# Nanobody mutations at a glutaredoxin surface

The nanobody covers a largely hydrophobic surface on a glutaredoxin from Chloroflexota, where aromatic and aliphatic side chains from a helical stretch meet those of neighbouring loops. All structures and effects on binding described here are computed, not measured.

Target sequence: MRDSAGASEDATVVTVYPMTGRQLFITVPHAICEECDLTVRLVERVASDLPHVEVRIKPWFNHIFDALRRGGWHPPVVTIDGKVSTQGVVPDEDSLRRALAPPPPIADDG

Starting nanobody: QLQLVESGGGLVQPGGSLRLSCEASGFTPGISLTAWYRQAPGKQRELVAFISSFGNIDYADSVKGRFTISRDNAKNTVYLQMNSLRPEDTAIYYCAKIILSPEYGGRPYWGKGTPVTVSS

The two are predicted to dock like this:
């Protein structure tokens, strides 16, 4: 059976960069960024309703260069297809769902 | 009062070297990073290198092997040693400090920048 190698060509990728919890070389206490945990839970819940959405969780400290080059300096950082959507807050659920909605059908004249 | 002051920029020939300094004052000790960004005319500001309070270091691919970031905690100063400079390294170099705590909000504090010109 296909092991997902061809499943992501039309996927929307949401990446969350939390700073709390276990990082590769440190464990950051929950109290430092409660928004991080809430954001991960929200994104995972929203994505569970949206089969075209792939969620990636990248602990911020383990992926600092990746996050900083995109402008993601305030965990939790949420990117959609590599562009920062929100950071430093728990995203608004309705706004997140709108940003992740599948694109409308193309009305083309050709 | 929170301040980052960059220095050490200037005009240099290709193949030359410069050492940039970023002196920080007024910042509370804590989990943090200091990063060097650069912005060439007409381009977006790009990350060059960072050093974390834990000593993690990384570089943009375009500068690996030529640039070295380091820190002197006694002077609250982060350095960027730039060797084998090329014309494409011409930019304004900005120091940024990011402190990971609720009181600072996680946003970067930026210096004013120090210009570097690499030209024959």
């Amino acid at each position: 059976m296909r092991d997902s190698a061809g499943a992501s060509e039309d996927a929307t990728v949401v990446t969350v960069y939390p700073m709390t919890g276990r990082q590769l070389f440190i464990t950051v206490p929950h109290a430092i960024c409660e928004e991080c945990d809430l954001t991960v839970r929200l994104v995972e819940r929203v994505a569970s309703d949206l089969p075209h959405v792939e969620v990636r969780i990248k602990p911020w400290f383990n992926h600092i260069f990746d996050a900083l080059r995109r402008g993601g300096w305030h965990p939790p950082v949420v990117t959609i297809d590599g562009k920062v959507s929100t950071q430093g807050v728990v995203p608004d659920e309705d706004s997140l769902r709108r940003a992740l909605a599948p694109p409308p059908p193309i009305a083309d004249d050709g | 009062q929170l301040q980052l002051v960059e220095s050490g920029g200037g005009l240099v020939q290709p193949g030359g070297s410069l050492r940039l300094s970023c002196e920080a004052s007024g910042f509370t000790p804590g989990i943090s990073l200091t990063a060097w960004y650069r912005q060439a005319p007409g381009k977006q500001r790009e990350l060059v290198a960072f050093i974390s309070s834990f000593g993690n270091i990384d570089y943009a691919d375009s500068v690996k092997g030529r640039f070295t970031i380091s820190r002197d905690n006694a002077k609250n100063t982060v350095y960027l040693q730039m060797n084998s400079l090329r014309p494409e390294d011409t930019a304004i170099y900005y120091c940024a400090k990011i402190i990971l705590s609720p009181e600072y909000g996680g946003r970067p504090y930026w210096g004013k920048g120090t210009p570097v010109t690499v030209s024959s």

Numbering runs sequentially along each chain, without an antibody scheme. At the start, binder L33, L47, F50 and D58 cover the target's helical residues W60, I64, F65, L68 and R69, while binder F54 meets target F25. The binder's CDR3 loop reaches target M19, F61, W73 and H74. Each design is built from and compared with the current lead, initially this starting sequence.

## 1. G106→L

Binder G106, in CDR3, only grazes target W73 and H74. With leucine here, predicted binding is weaker. No reliable pose emerges, but the loop may need a backbone shape that glycine adopts more easily.

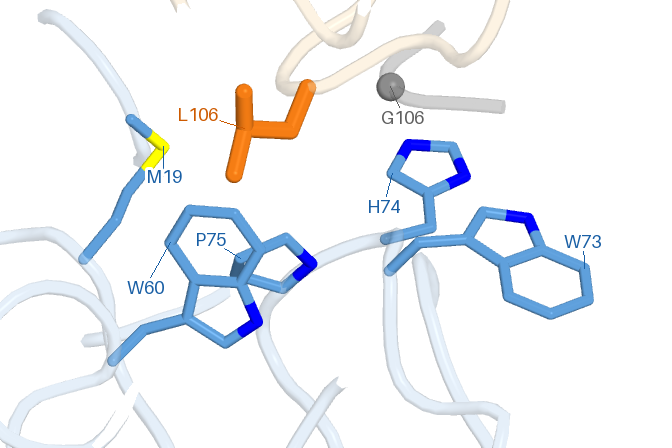
G106→L near target W73, H74 and P75, with the old residue gray, the new one orange and the target's residues blue. Only one of the repeated predictions is pictured each time, with dashes for its possible hydrogen bonds; a bond that most other predictions lack is treated as absent in the text.

## 2. D58→S

Binder D58, in CDR2, rests against target F65. Serine reduces predicted binding. Its contacts are uncertain, though the shorter side chain may cover less of the ring.

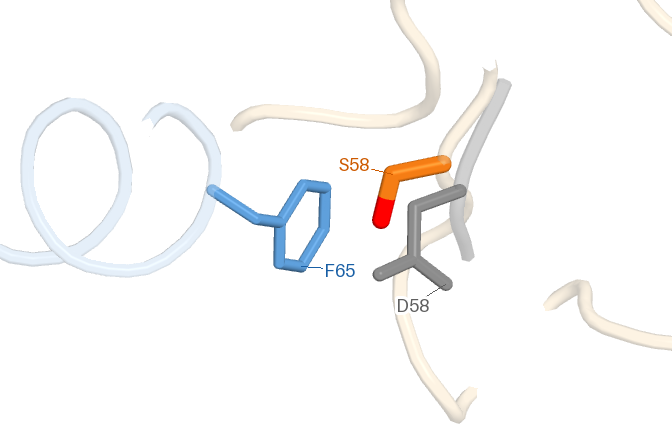
D58→S beside target F65.

## 3. D58→W

The same binder aspartate beside target F65 becomes tryptophan. Predicted binding is weaker, and the binder cannot be placed reliably. Since smaller and larger replacements both lose ground, aspartate's particular size or charge may matter.

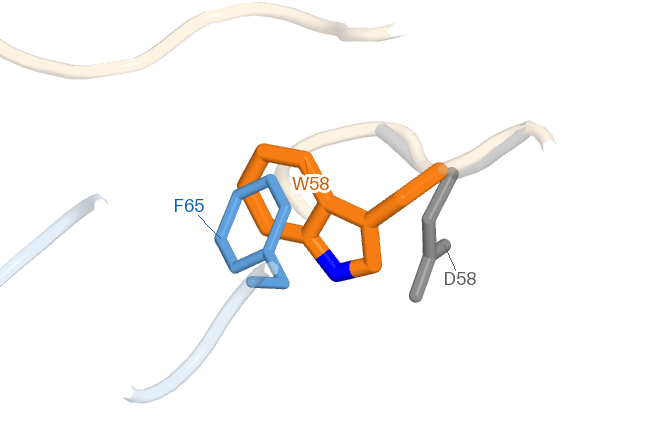
D58→W overlaid on the earlier pose, with target F65.

## 4. P108→E

Binder P108, in CDR3, lies against target W73. Glutamate weakens predicted binding and leaves the pose unresolved. A flexible, charged side chain is probably a poor substitute for a rigid ring against the indole.

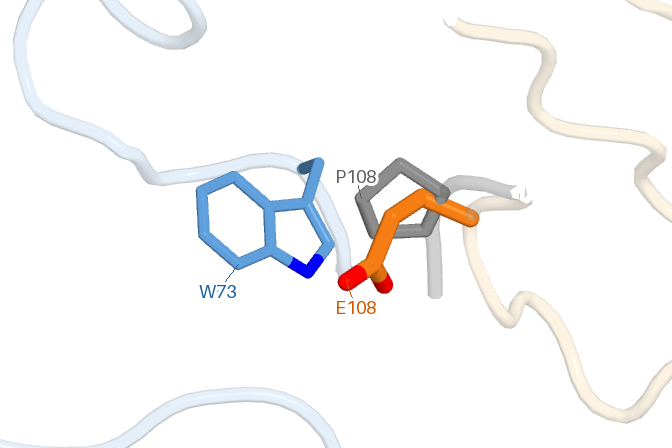
P108→E overlaid on the earlier pose, with target W73.

## 5. F50→I and P108→D

Binder F50, in CDR2, contacts target I64 and F65, while binder P108 meets target W73. Predicted binding is reduced for the pair, with no dependable structure. Each mutation removes a ring from a hydrophobic contact, so either could be responsible.

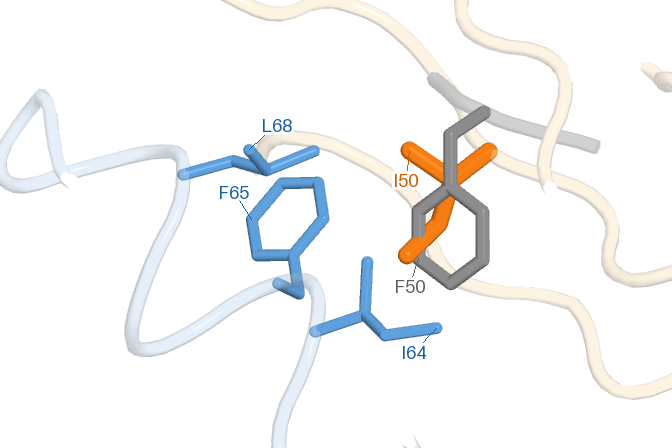
F50→I beside target I64, F65 and L68.

## 6. G106→I

Isoleucine replaces binder G106, at the fringe of target W73 and H74. The result is weaker predicted binding and an uncertain pose. As with leucine, a bulky hydrophobic residue may strain the loop.

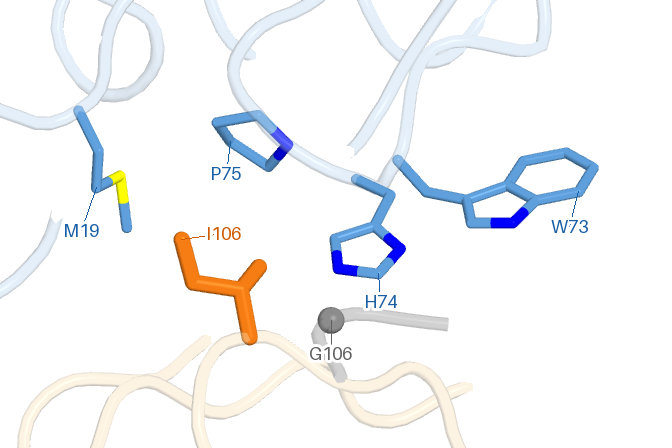
G106→I near target M19, W73, H74 and P75.

## 7. P108→F

Binder P108, against target W73, becomes phenylalanine. Predicted binding is reduced. No trustworthy contacts are available, but hydrophobicity alone seems insufficient to replace proline's compact shape and backbone restraint.

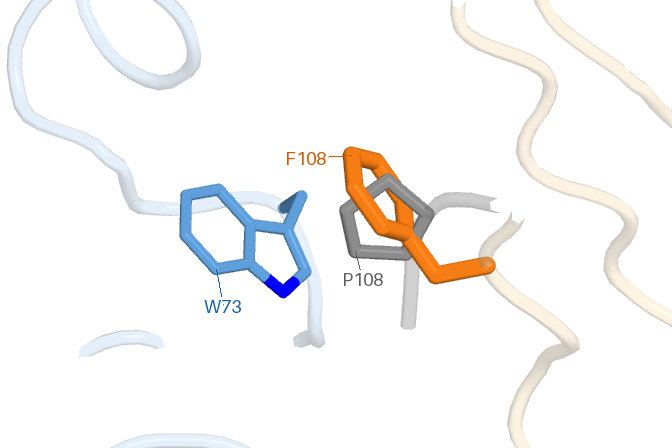
P108→F overlaid on the earlier pose, with target W73.

## 8. R107→G and P108→L

In CDR3, binder R107 brushes target W73 and H74, and binder P108 sits on W73. Together the mutations weaken predicted binding, and the pose is unsettled. Adding glycine while removing proline may loosen the loop, though their effects cannot be separated.

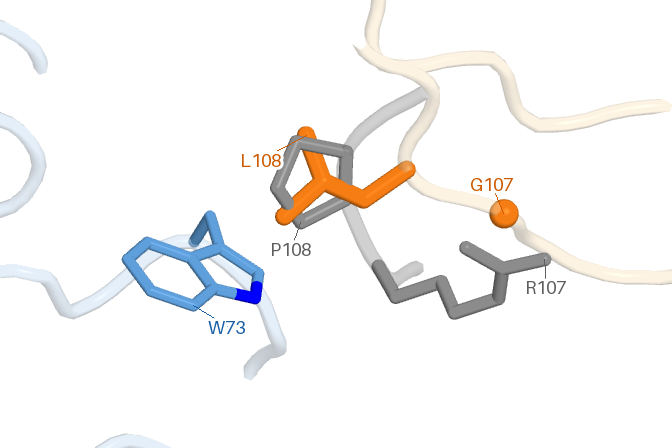
R107→G and P108→L overlaid on the earlier pose, with target W73.

## 9. R107→Q

Binder R107, in light contact with target W73 and H74, changes alone to glutamine. Predicted binding is stronger, and this design becomes the current lead. Q107 only skims W73, so its contacts do not explain the gain. Removing a positive charge near the interface may help.

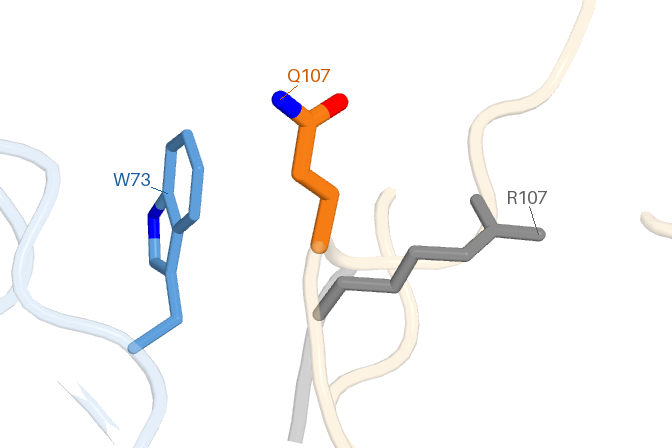
R107→Q beside target W73, with the old binder overlaid on the new pose.

## 10. D58→W

Tryptophan again replaces binder D58 against target F65, now with Q107 present. Predicted binding is much weaker than for the current lead, and no credible pose forms. The indole may simply be too large for this site.

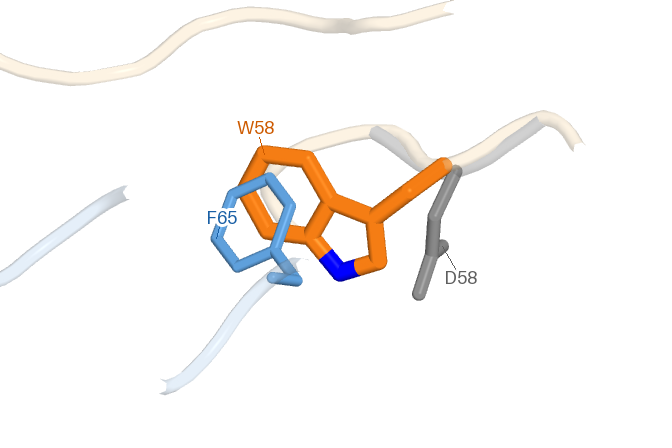
D58→W and target F65, with the variant placed on the earlier pose.

## 11. L100→I

In the current lead, binder L100 of CDR3 touches target W60 and F61. Isoleucine leaves predicted binding essentially unchanged, and leucine is kept. I100 meets target M19 and W60, apparently trading one hydrophobic contact for a comparable one.

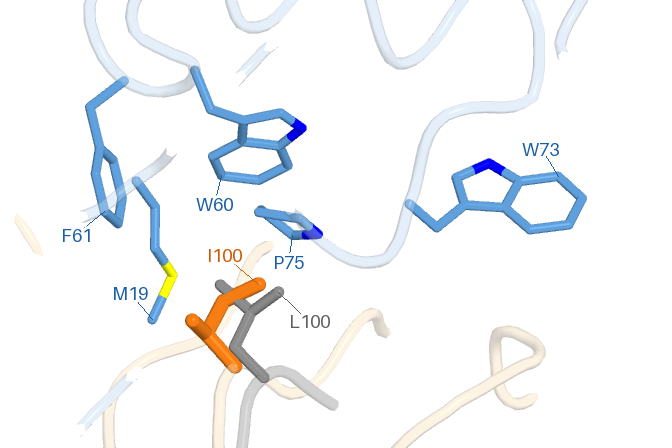
L100→I among target M19, W60 and F61.

## 12. T28→I and F50→Y

Binder T28, in CDR1, has no consistent target contact, while binder F50 lies against target I64, F65 and L68. Predicted binding is improved, and both mutations enter the current lead. I28 still lacks a steady partner and Y50 touches the same residues, so the contacts reveal neither the reason nor which mutation matters.

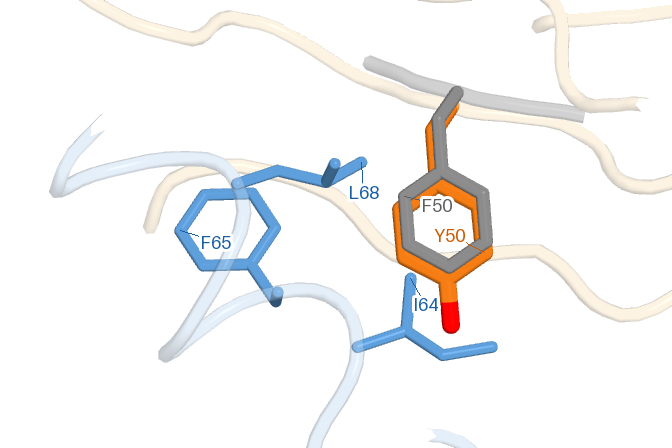
F50→Y beside target I64, F65 and L68.

## 13. A35→V

Binder A35, in CDR1, makes only glancing contact with target L68. Valine sharply reduces predicted binding. The complex is no longer modelled reliably, perhaps because a branched side chain crowds a space that accommodates alanine.

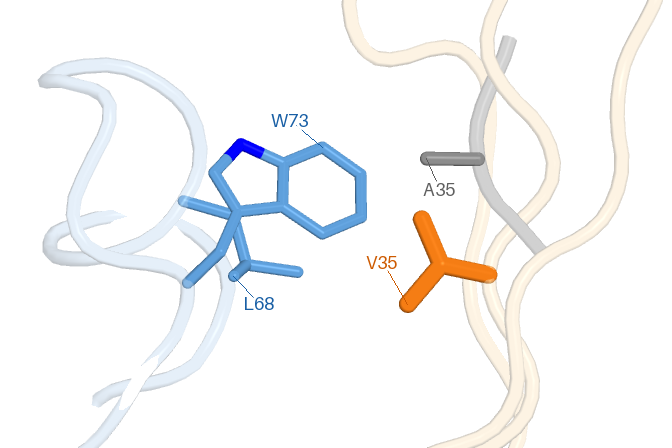
A35→V near target L68 and W73.

## 14. G106→N

In the current lead, binder G106 makes a backbone hydrogen bond to target H74. Asparagine gives stronger predicted binding and is carried forward. N106 keeps that bond, and binder I99 gains its own backbone hydrogen bond to H74. Asparagine readily adopts some conformations otherwise typical of glycine, so it may steady a loop shape that leucine and isoleucine disfavor.

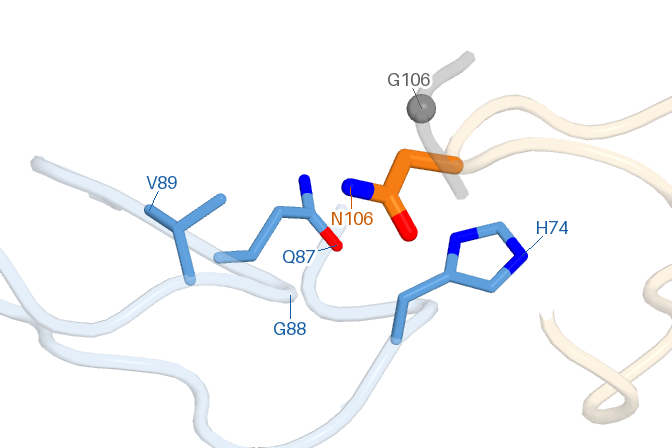
G106→N near target H74, Q87, G88 and V89.

## 15. N106→A

Binder N106, bonded through its backbone to target H74, becomes alanine. Predicted binding is far weaker, with no reliable pose. Alanine is small, so bulk alone cannot explain the losses at this position. A backbone preference shared by glycine and asparagine would fit all the variants.

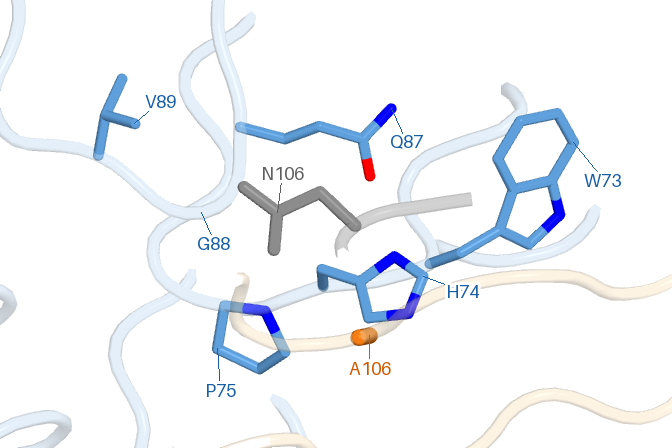
N106→A overlaid on the earlier pose, near target W73, H74 and Q87.

## 16. Y50→G

Binder Y50 spans target I64, F65 and L68. With glycine, predicted binding is greatly reduced. The binder's placement is uncertain, but losing the ring probably leaves a gap against the helix.

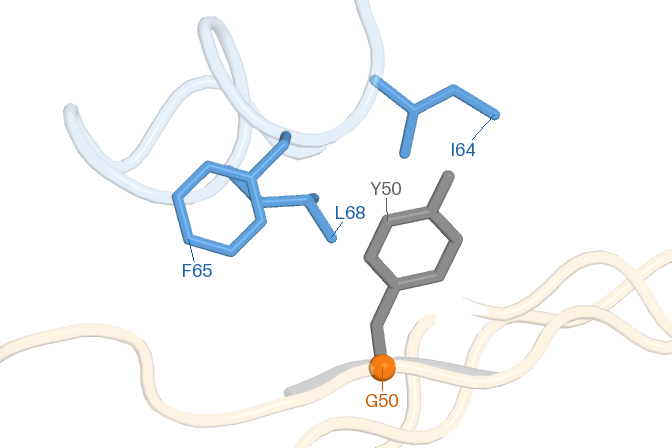
Y50→G overlaid on the earlier pose, with target I64, F65 and L68.

## 17. F54→Q and L100→I

Binder F54, in CDR2, leans on target F25, and binder L100 on target W60 and F61. This pair makes predicted binding much weaker. Q54 has no steady contact, I100 retains only W60, and the pose shifts.

Binder Y37 loses its hydrogen bond to target W73, binder Y50 leaves target L68, and binder I99 loses its bond to target H74. In exchange, binder P102 touches target M19 and binder N106 bonds to the backbone of target W73. Because L100→I alone is neutral in design 11, the lost aromatic contact is the likelier cause, although the backgrounds differ.

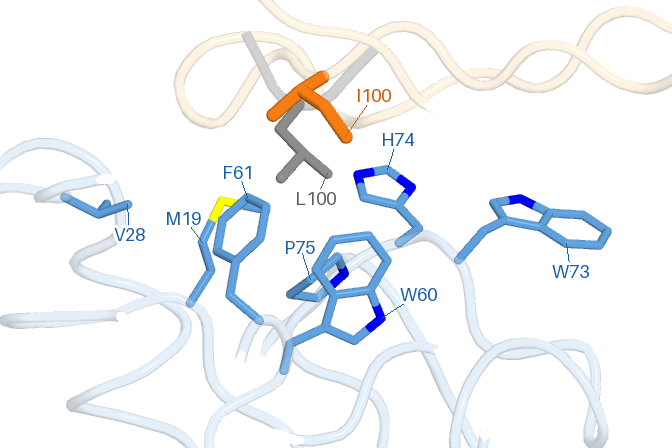
L100→I among target M19, W60, F61 and W73.

## 18. Y59→L

Binder Y59, in CDR2, just reaches target F65. Predicted binding is about the same with leucine, and the current lead keeps tyrosine. L59 is equally peripheral, suggesting that this side chain contributes little directly.

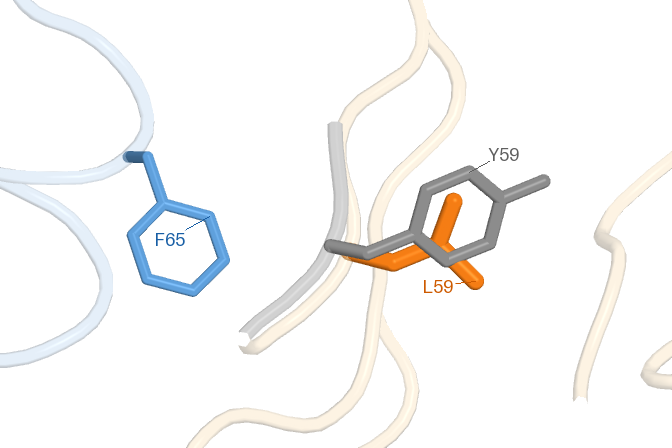
Y59→L near target F65.

## 19. Y59→V and I98→A

Binder Y59 grazes target F65, while binder I98, in CDR3, nestles against target L68 and W73. Predicted binding is greatly reduced, and the pose is unresolved. Shortening I98 plausibly opens a hydrophobic cavity, but neither mutation is tested alone, and tolerance of leucine at 59 need not extend to valine.

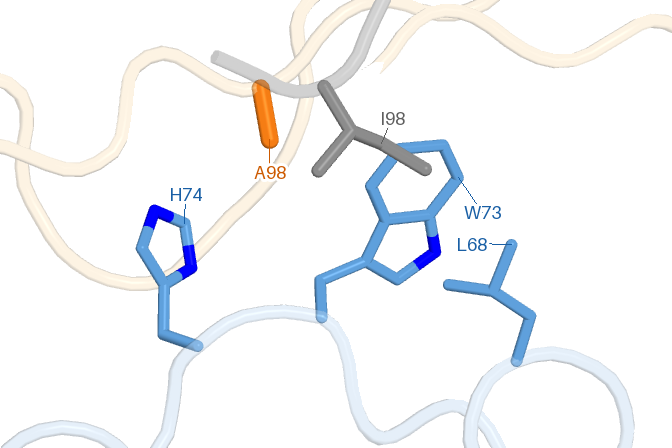
I98→A near target L68, W73 and H74.

## The final lead and what the target wants

The best overall is design 14, carrying T28→I, F50→Y, G106→N and R107→Q. Its predicted binding is much stronger than that of the start, and its interface is modelled with moderate confidence.

Final nanobody: QLQLVESGGGLVQPGGSLRLSCEASGFIPGISLTAWYRQAPGKQRELVAYISSFGNIDYADSVKGRFTISRDNAKNTVYLQMNSLRPEDTAIYYCAKIILSPEYGNQPYWGKGTPVTVSS

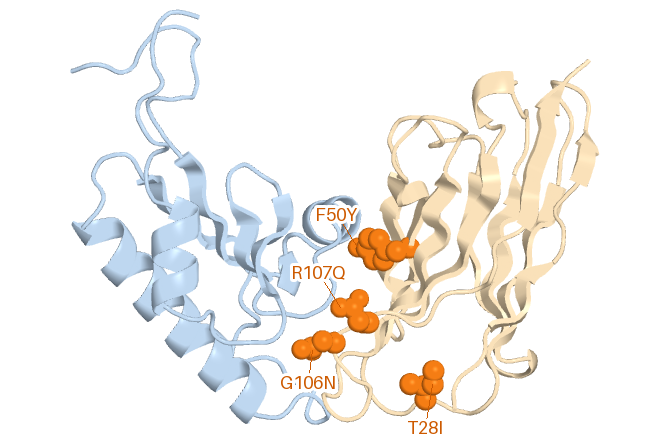
The final complex, with the target pale blue, the binder pale orange and side chains that differ from the start as orange spheres.

The predictions favor broad hydrophobic cover of the target's helical face, from W60 to L68. An aromatic ring at binder position 50 provides it together with aliphatic I31, L33, L47, I98 and L100, and isoleucine is tolerated at 100 as a lone change. They also favor keeping binder F54 against target F25, aspartate at binder 58 beside target F65, and a small alanine at binder 35.

In the target's adjoining loop, W73 is met by binder I98, P108 and W110 and by a hydrogen bond from binder Y37. Target H74 takes backbone hydrogen bonds from binder I99 and N106. Here the predictions favor asparagine at 106, glutamine over arginine at 107, and proline at 108. They disfavor aliphatic residues at 106, replacing that proline, valine at 35, serine or tryptophan at 58, and designs that strip the large hydrophobic side chains from 50, 54 or 98.